# Fitting a nanobody to a DUF6894 domain

The site on this DUF6894 domain-containing protein from Methylobacterium sets aliphatic and aromatic side chains right beside acidic ones. Covering a greasy surface is usually rewarding, but stripping water from a carboxylate is costly unless a polar partner replaces it. A binder has to manage both in a small space.

Target sequence: MPRYFFNIRDRTGLIDDPDGDEVASVAAVQVLAKAIVDDILGNPGTYGDPQAWQRRSFEITDETGDIVLVVPFDDRVADD

Starting nanobody (VHH): EVQLVESGGGLVQAGGSLRLSCVASGISSSKLYMAWYRQPPGNERDWVATIVGFLKFYADSVKGRFTVSRDNAKNTLYLQMNSLEPEDTATYYCWDYGNNIWGQGTLVTVSS

Modelled complex:
Amino acid sequence: MPRYFFNIRDRTGLIDDPDGDEVASVAAVQVLAKAIVDDILGNPGTYGDPQAWQRRSFEITDETGDIVLVVPFDDRVADD
Amino acid sequence: EVQLVESGGGLVQAGGSLRLSCVASGISSSKLYMAWYRQPPGNERDWVATIVGFLKFYADSVKGRFTVSRDNAKNTLYLQMNSLEPEDTATYYCWDYGNNIWGQGTLVTVSS
């Protein structure tokens, strides 16, 4: 199963995910990353100030170090 | 089918330590986003700790005493509990956000 690294980009730099996790596909990575973002922003008592998180993004890489996906923590509601 | 099985609970004296394990099995199991919750007798389930990739978050009541970790080779989530207090008495559950499933729980009883 492919391994992806869920690195976090903020204004001071990139925080590397040292271990990564096995996920079946990039599509599954996107679903999972979005779910994590929604949970973090929706639970400030648990994860802290959502405005601080909204300046960050997941910068997800594969085992070769290539960026396969970027998922911002800016959870603005899109119109249906 | 994805399953979570908690273990490691038991009776321990105040000030003691205990390590809980949660073994995840199944084709789509991912340990990227998992959490520990606990349900004290007669109360609702309370959040204890969450692991999100390499990030670890703790409830204020357990911060500095409990440590969440994982071993990807064994598909296992751990909760190391130190300096246990009677108020930590509860059934402890692991939760897998990706599959929205809970384990059956493991009872921890802390006596004074």

Every structure and outcome here comes from a prediction model, and real binding may differ. Residues are numbered sequentially along each chain, with no antibody numbering scheme. Mutations are always in the binder, and each mutant is compared with the parent, the best design so far. The starting design has no reliably modelled position on the target.

## The binder's CDR1 and CDR2

Problem: Is the L55H mutant predicted to bind the target worse?

Solution: Yes, worse. A polar ring replaces a greasy side chain in CDR2. Neither version docks reliably, so contacts cannot explain the loss. The parent stays.

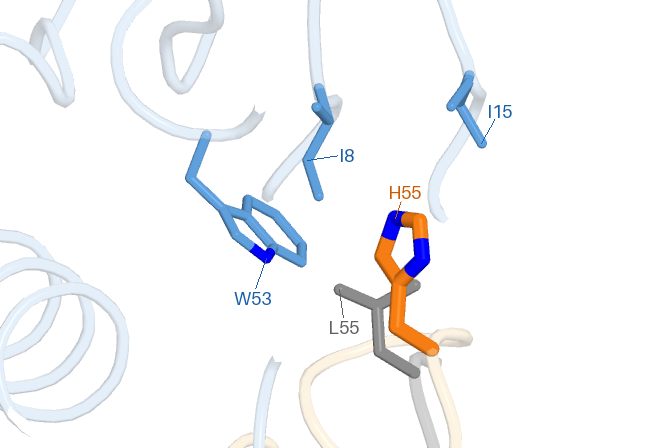
L55H near target I8, I15 and W53, with the old side chain gray, the new one orange and target residues blue. Throughout, dashed lines are the polar contacts of just the one model drawn; the text follows the consensus of the predictions, so the two can differ.

Problem: Is L32R+F57L a gain or a loss for predicted binding?

Solution: Seemingly a loss. CDR1 acquires a charge and CDR2 gives up an aromatic ring, but without a dependable pose neither can be blamed. Both are dropped.

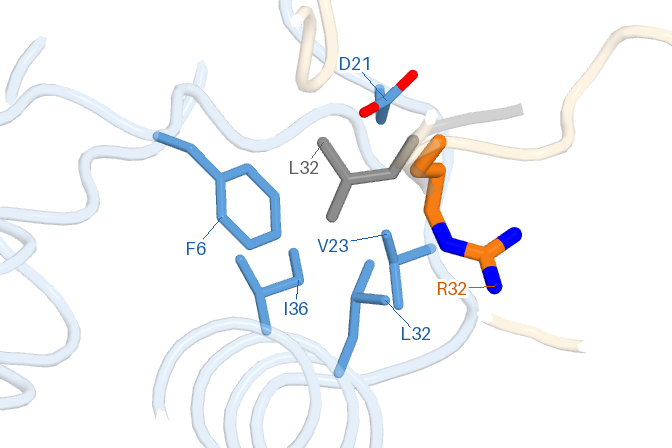
L32R near target F6, D21, V23, L32 and I36.

Problem: True or false: with K31T+Y33I+F54V, the binder is expected to bind less well than the parent.

Solution: False; it does about as well. Three smaller, β-branched side chains leave the docking unresolved, and none is kept.

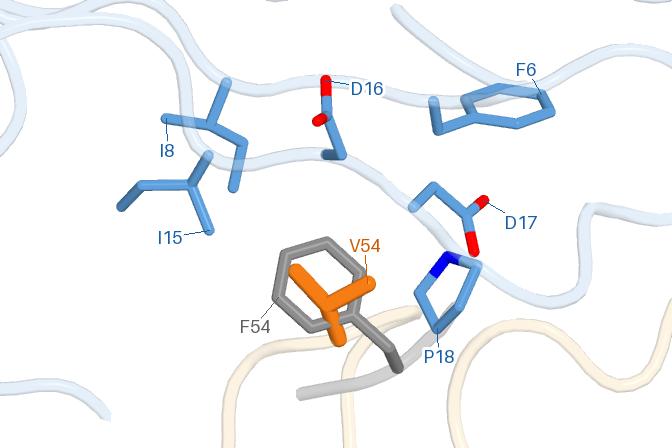
F54V near target F6, I8, I15, D16, D17 and P18.

Problem: Categorise K31R+L55Y: is it predicted to enhance, reduce or preserve affinity?

Solution: It roughly preserves it. Arginine retains the positive charge and tyrosine adds a ring, yet there is still no settled pose to interpret. The parent stays.

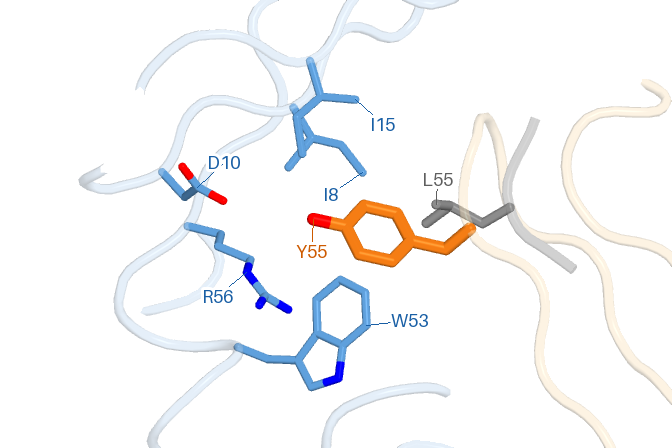
L55Y near target I8, D10, I15, W53 and R56.

Problem: What is the computed verdict on L32Y+F54V?

Solution: Favorable, with stronger binding, and this mutant becomes the parent. A credible pose now appears. Binder Y32 lies against target F6, D21 and I36 and hydrogen-bonds to the backbone of F6, while binder V54 rests on the target loop at D17 and P18. Tyrosine offers a broad face with a polar tip, which plausibly suits this mixed surface. F54V brought no gain in its earlier combination, hinting at Y32, but neither mutation is tested alone.

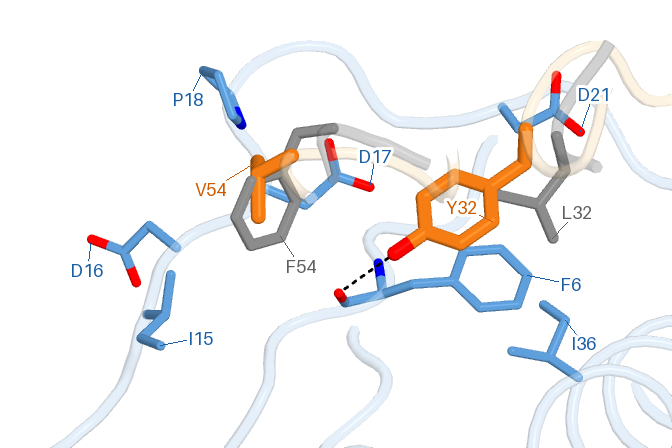
L32Y and F54V beside target F6, I15, D16, D17, P18, D21 and I36.

## The target's aromatic residues and helices

Problem: Does S28T+F57V enhance modelled binding?

Solution: No, it reduces it greatly, and the pair is discarded. In the parent, binder S28 only grazes target M1 and E22, whereas binder F57 sits against target Y47 and W53. The mutant has no reliable pose. Losing the ring seems the likelier cause, although two things change.

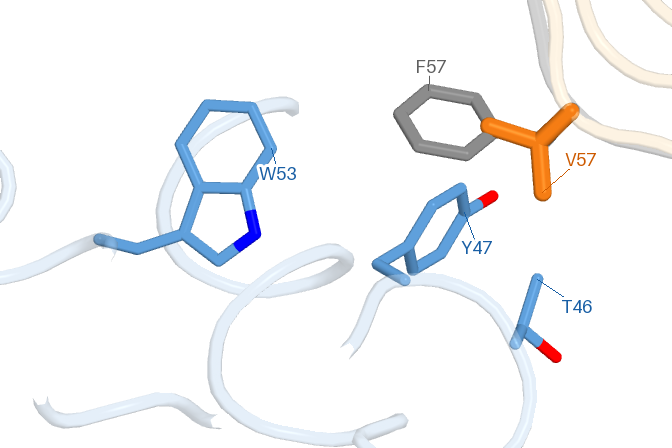
F57V near target T46, Y47 and W53, with the mutant laid onto the parent's pose.

Problem: Is the F57S mutant expected to bind worse?

Solution: Yes, far worse, so F57 stays. This single mutation is enough to unsettle the docking. A small, polar serine presumably cannot replace the phenyl ring's contact with target Y47 and W53.

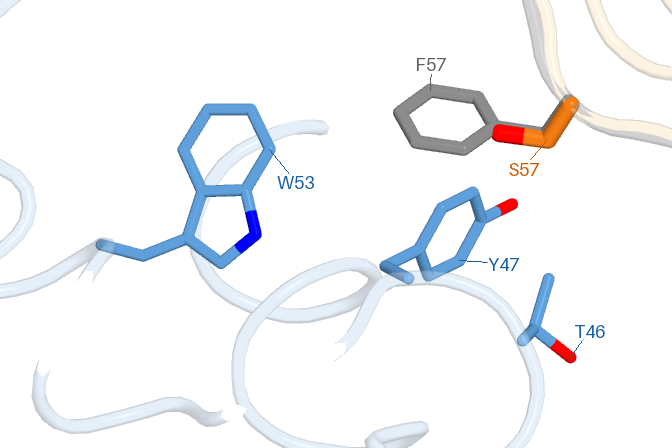
F57S near target T46, Y47 and W53, with the mutant laid onto the parent's pose.

Problem: Would you call Y33K+V52R a predicted gain or loss?

Solution: Seemingly a large loss, and neither mutation is kept. Binder Y33 and V52 both cover target I36 in the parent, and Y33 also leans on and hydrogen-bonds to target D39. The mutant no longer docks convincingly. Two long, charged side chains probably suit an isoleucine surface poorly, even with an acid nearby.

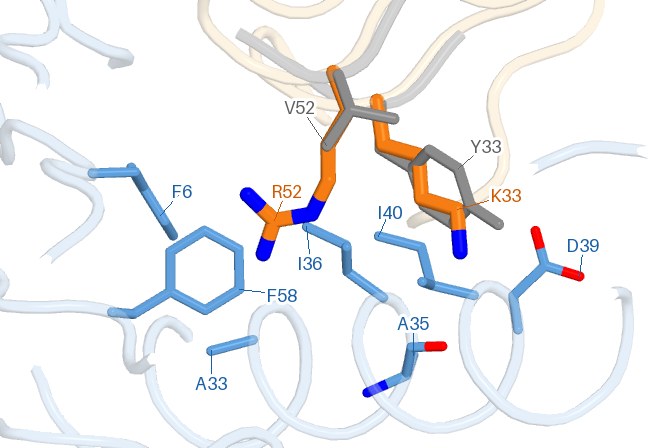
Y33K and V52R, laid onto the parent's pose, near target F6, A35, I36, D39, I40 and F58.

Problem: True or false: with Y97K, predicted binding falls below the parent's.

Solution: False; it improves, and K97 is carried forward. In CDR3, binder Y97 rests on target A35. Lysine exchanges that contact for a salt bridge with target D39, a turn further along the helix. Pairing with the acid appears to be worth more than covering a small alanine.

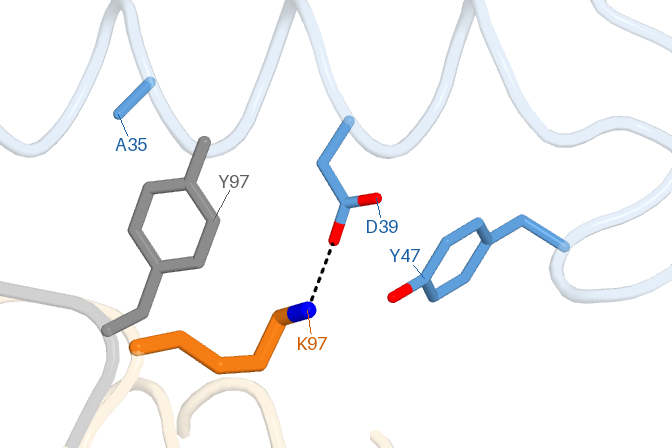
Y97K beside target A35, D39 and Y47.

## Around target D21 and D39

Problem: Classify Y32G+L55I as enhancing, reducing or neutral for computed affinity.

Solution: Strongly reducing, so the parent stays. Glycine removes the binder ring that touches target F6, D21 and I36, along with its hydrogen bond to the F6 backbone. Isoleucine reshapes binder L55, which meets target I8 and W53. The pose becomes uncertain. Deleting the ring is the more drastic change, but its share is not isolated.

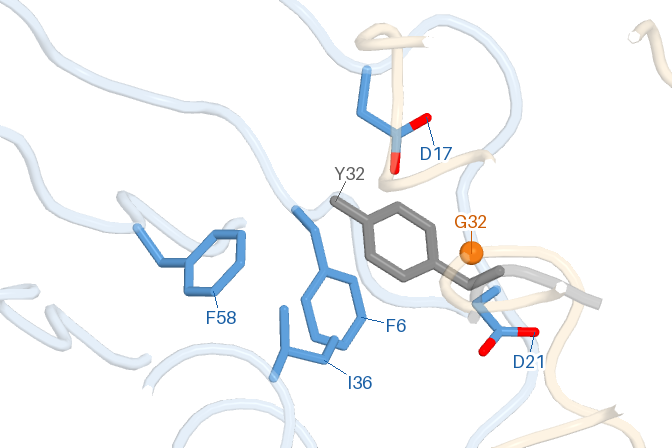
Y32G near target F6, D17, D21, I36 and F58.

Problem: How does predicted binding fare with Y33F+K97N+G98R?

Solution: Unfavorably; it weakens, and all three are dropped. Binder F33 still covers target I36 and D39 and adds Y47, but cannot hydrogen-bond to D39. Binder N97 loses the salt bridge and merely brushes the helix. Binder R98 reaches target L32, which glycine hardly meets, while binder V52 leaves target I36. Depriving D39 of both polar partners may outweigh the new packing.

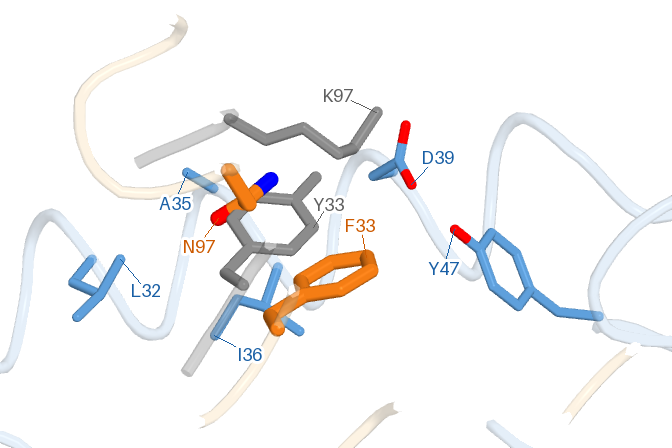
Y33F and K97N beside target L32, A35, I36, D39 and Y47.

Problem: Is I27V+Y32R+K97R predicted to enhance binding?

Solution: No, it reduces binding sharply and is rejected. In the parent, binder I27 has no lasting target contact, Y32 lies against target F6, D21 and I36, and K97 pairs with target D39. The mutant has no trustworthy pose. K97R preserves a charge, so suspicion falls mainly on Y32R, a mutation also present in an earlier losing pair.

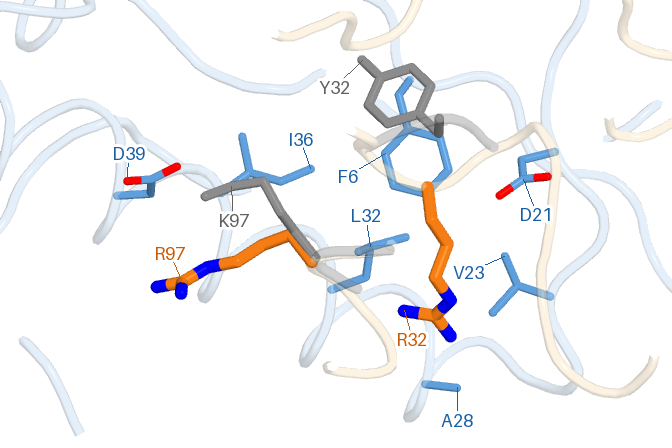
Y32R and K97R, laid onto the parent's pose, near target F6, D21, V23, L32, I36 and D39.

Problem: Is the S30L mutant going to bind worse in the model?

Solution: No, about equally, and S30 stays. Binder S30 hydrogen-bonds to target D21, which leucine only skims. Elsewhere, binder K97 gains a hydrogen bond to target Y47. Either these changes offset each other or the serine's bond is worth little.

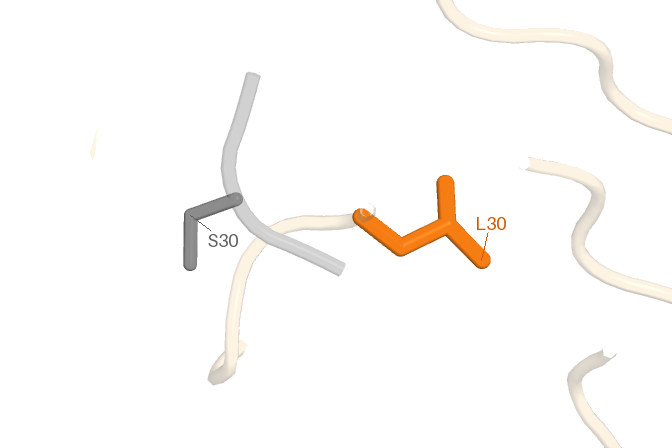
S30L, with the parent laid onto the new pose and no target residue close enough to draw.

Problem: Is Y33N+N99K a gain or a loss for expected binding?

Solution: Seemingly a loss, so neither is kept. Binder N33 hydrogen-bonds to target Y47 but gives up tyrosine's hold on I36 and D39. Binder position 99 has no steady contact either way.

Other contacts rearrange. Binder K31 pairs with target D21, V52 meets target Y47, and N72 bonds to the backbone of target G20. Meanwhile binder S30, V54 and R70 lose target D21, P18 and D19, respectively. The new contacts apparently do not repay the old, perhaps because asparagine covers the helix poorly.

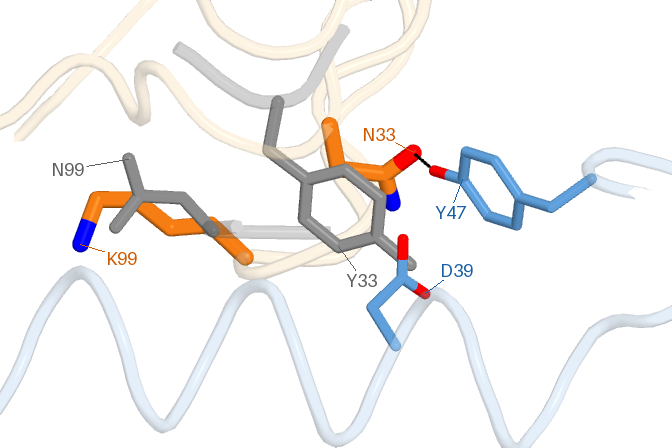
Y33N and N99K with target D39 and Y47, the parent laid onto the new pose.

## The target's strands and adjoining loop

Problem: True or false: K31L+G53L+V54F leaves predicted binding weaker than the parent's.

Solution: False; it is far stronger, and this mutant becomes the parent. Binder G53 has no steady contact, but L53 nestles against target F6, I36 and F58, where strands meet a helix. Binder V54 touches only target P18, whereas the restored F54 spreads over I8, I15, D16, D17 and P18. Binder position 31 goes from grazing target D21 to no lasting contact.

The pose shifts as well. Binder Y32 leaves target F6 and I36 for V23 and L32 and bonds to the backbone of target E22, while binder S30 releases target D21. Greater hydrophobic coverage by CDR2 is the likely benefit, though the three mutations share the credit.

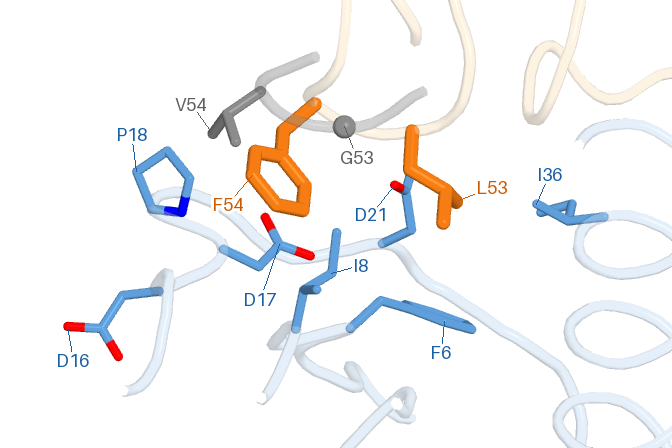
V54F and G53L beside target F6, I8, D16, D17, P18, D21 and I36.

Problem: Is L53I affinity-enhancing, affinity-reducing or affinity-neutral in the prediction?

Solution: Affinity-reducing, by a wide margin, so L53 stays. Binder I53 keeps target F6 and I36 but misses F58, and closer contact between binder L55 and target W53 does not compensate. Leucine and isoleucine are isomers, so shape is the probable reason: branching next to the backbone seems to fit this recess poorly.

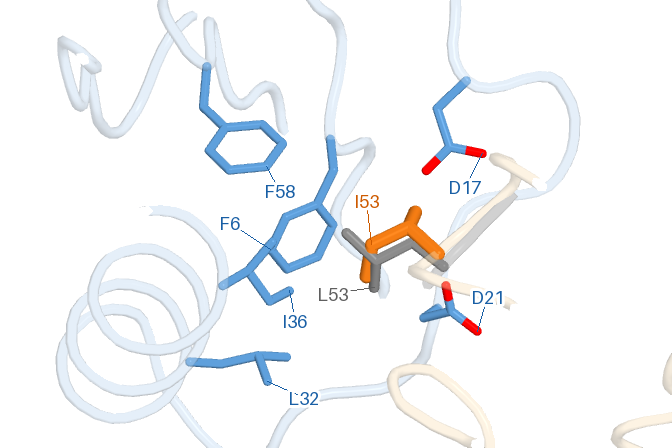
L53I beside target F6, D17, D21, L32, I36 and F58.

Problem: What is the modelled verdict on F54Y+K97R?

Solution: Indifferent, with no real change, and the parent stays. Binder Y54 keeps target D17 and P18 and trades I8, I15 and D16 for contact with F6 and a hydrogen bond to its backbone. Binder R97 retains the salt bridge to target D39 but lacks the bond that K97 now makes to target Y47. Together, a similar ring and a similar charge seem to serve equally well.

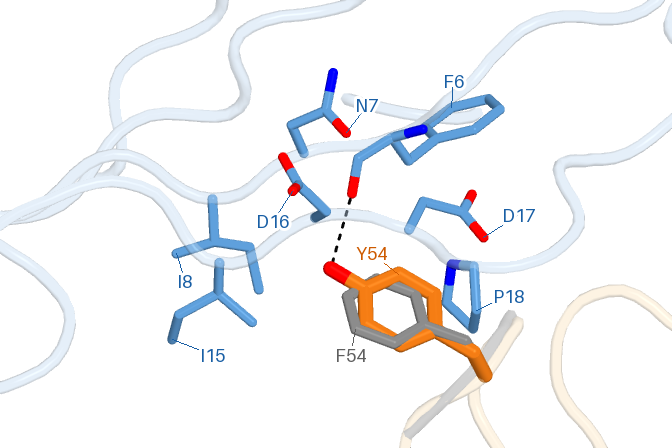
F54Y beside target F6, N7, I8, I15, D16, D17 and P18.

## The helix face and its neighbours

Problem: Does Y33L+G98L enhance predicted binding?

Solution: Yes, it does, and both are carried forward. In the shifted pose, binder Y33 touches target L32 and I36 and no longer hydrogen-bonds to D39, so its hydroxyl may be dispensable. Binder L33 lies against target D39 instead, and L98 covers target L32, which glycine does not steadily reach. Binder K97 loses its bond to target Y47. The leucines may divide the helix surface more effectively, but their separate effects are unknown.

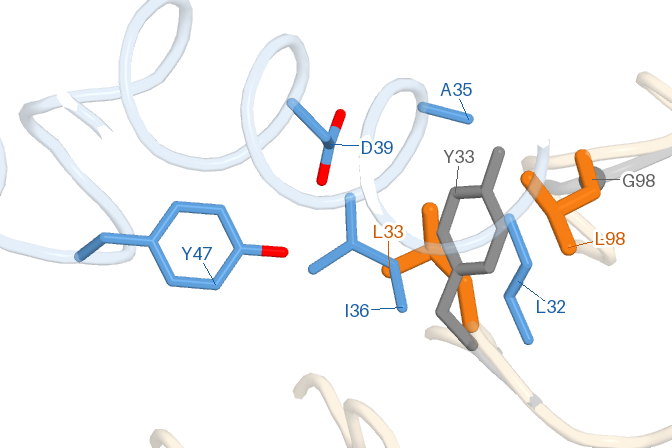
Y33L and G98L beside target L32, A35, I36, D39 and Y47.

Problem: Is the L55R+F57I+L98Y mutant predicted to bind worse?

Solution: Yes, far worse, and it is discarded. In the parent, binder L55 lightly touches target I8 and W53, F57 meets target Y47 and W53, and L98 covers target L32. The mutant has no dependable pose. Any of the three could contribute, though the loss echoes every other replacement of F57.

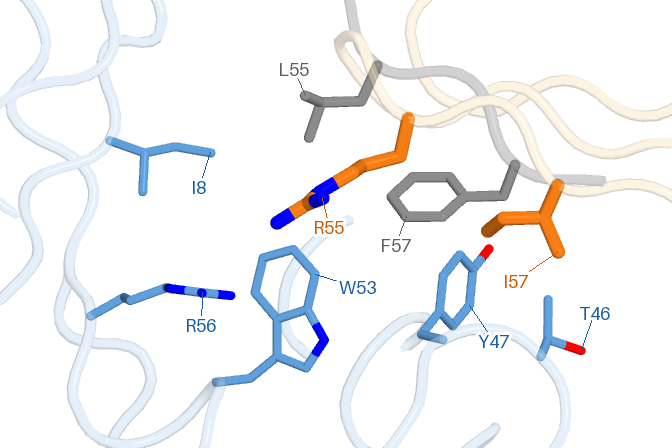
F57I and L55R, laid onto the parent's pose, near target I8, T46, Y47, W53 and R56.

## The interface as a whole

The best design is the Y33L+G98L mutant, which differs from the start by K31L+L32Y+Y33L+G53L+Y97K+G98L. It has a confidently modelled interface and is predicted to bind far better than the start.

Best design: EVQLVESGGGLVQAGGSLRLSCVASGISSSLYLMAWYRQPPGNERDWVATIVLFLKFYADSVKGRFTVSRDNAKNTLYLQMNSLEPEDTATYYCWDKLNNIWGQGTLVTVSS

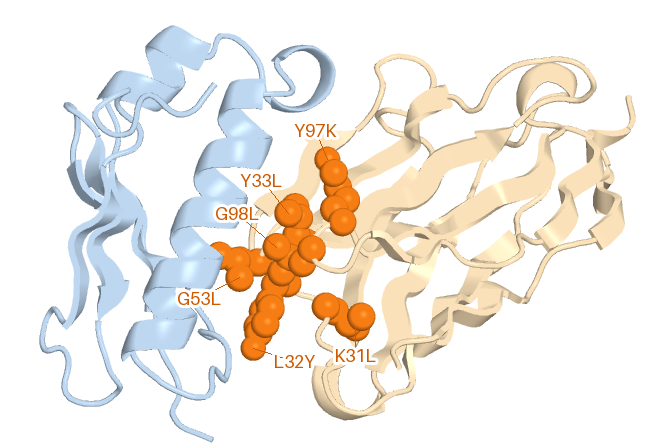
The final complex, with the target pale blue, the binder pale orange and side chains that differ from the start as orange spheres.

The predictions favor a hydrophobic CDR2: leucine at binder position 53 against target F6, I36 and F58, a ring at 54 over the target loop around P18, and phenylalanine at 57 against target Y47 and W53. Binder V52 adds coverage of target I36 and Y47, with binder W47 and T50 meeting target T46. Tyrosine at binder position 32 combines packing with a backbone hydrogen bond, and leucines at 33 and 98 are favored as a pair along the helix.

Polar partners belong at the acids: a positive side chain at binder position 97 for target D39, and framework R70 and N72 for target D21, although those two are never varied. The predictions argue most directly against isoleucine at binder position 53 and serine at 57. From combined mutants, they also caution against other non-aromatic residues at 57, glycine or arginine at 32, and positive charges at 33 and 52 together.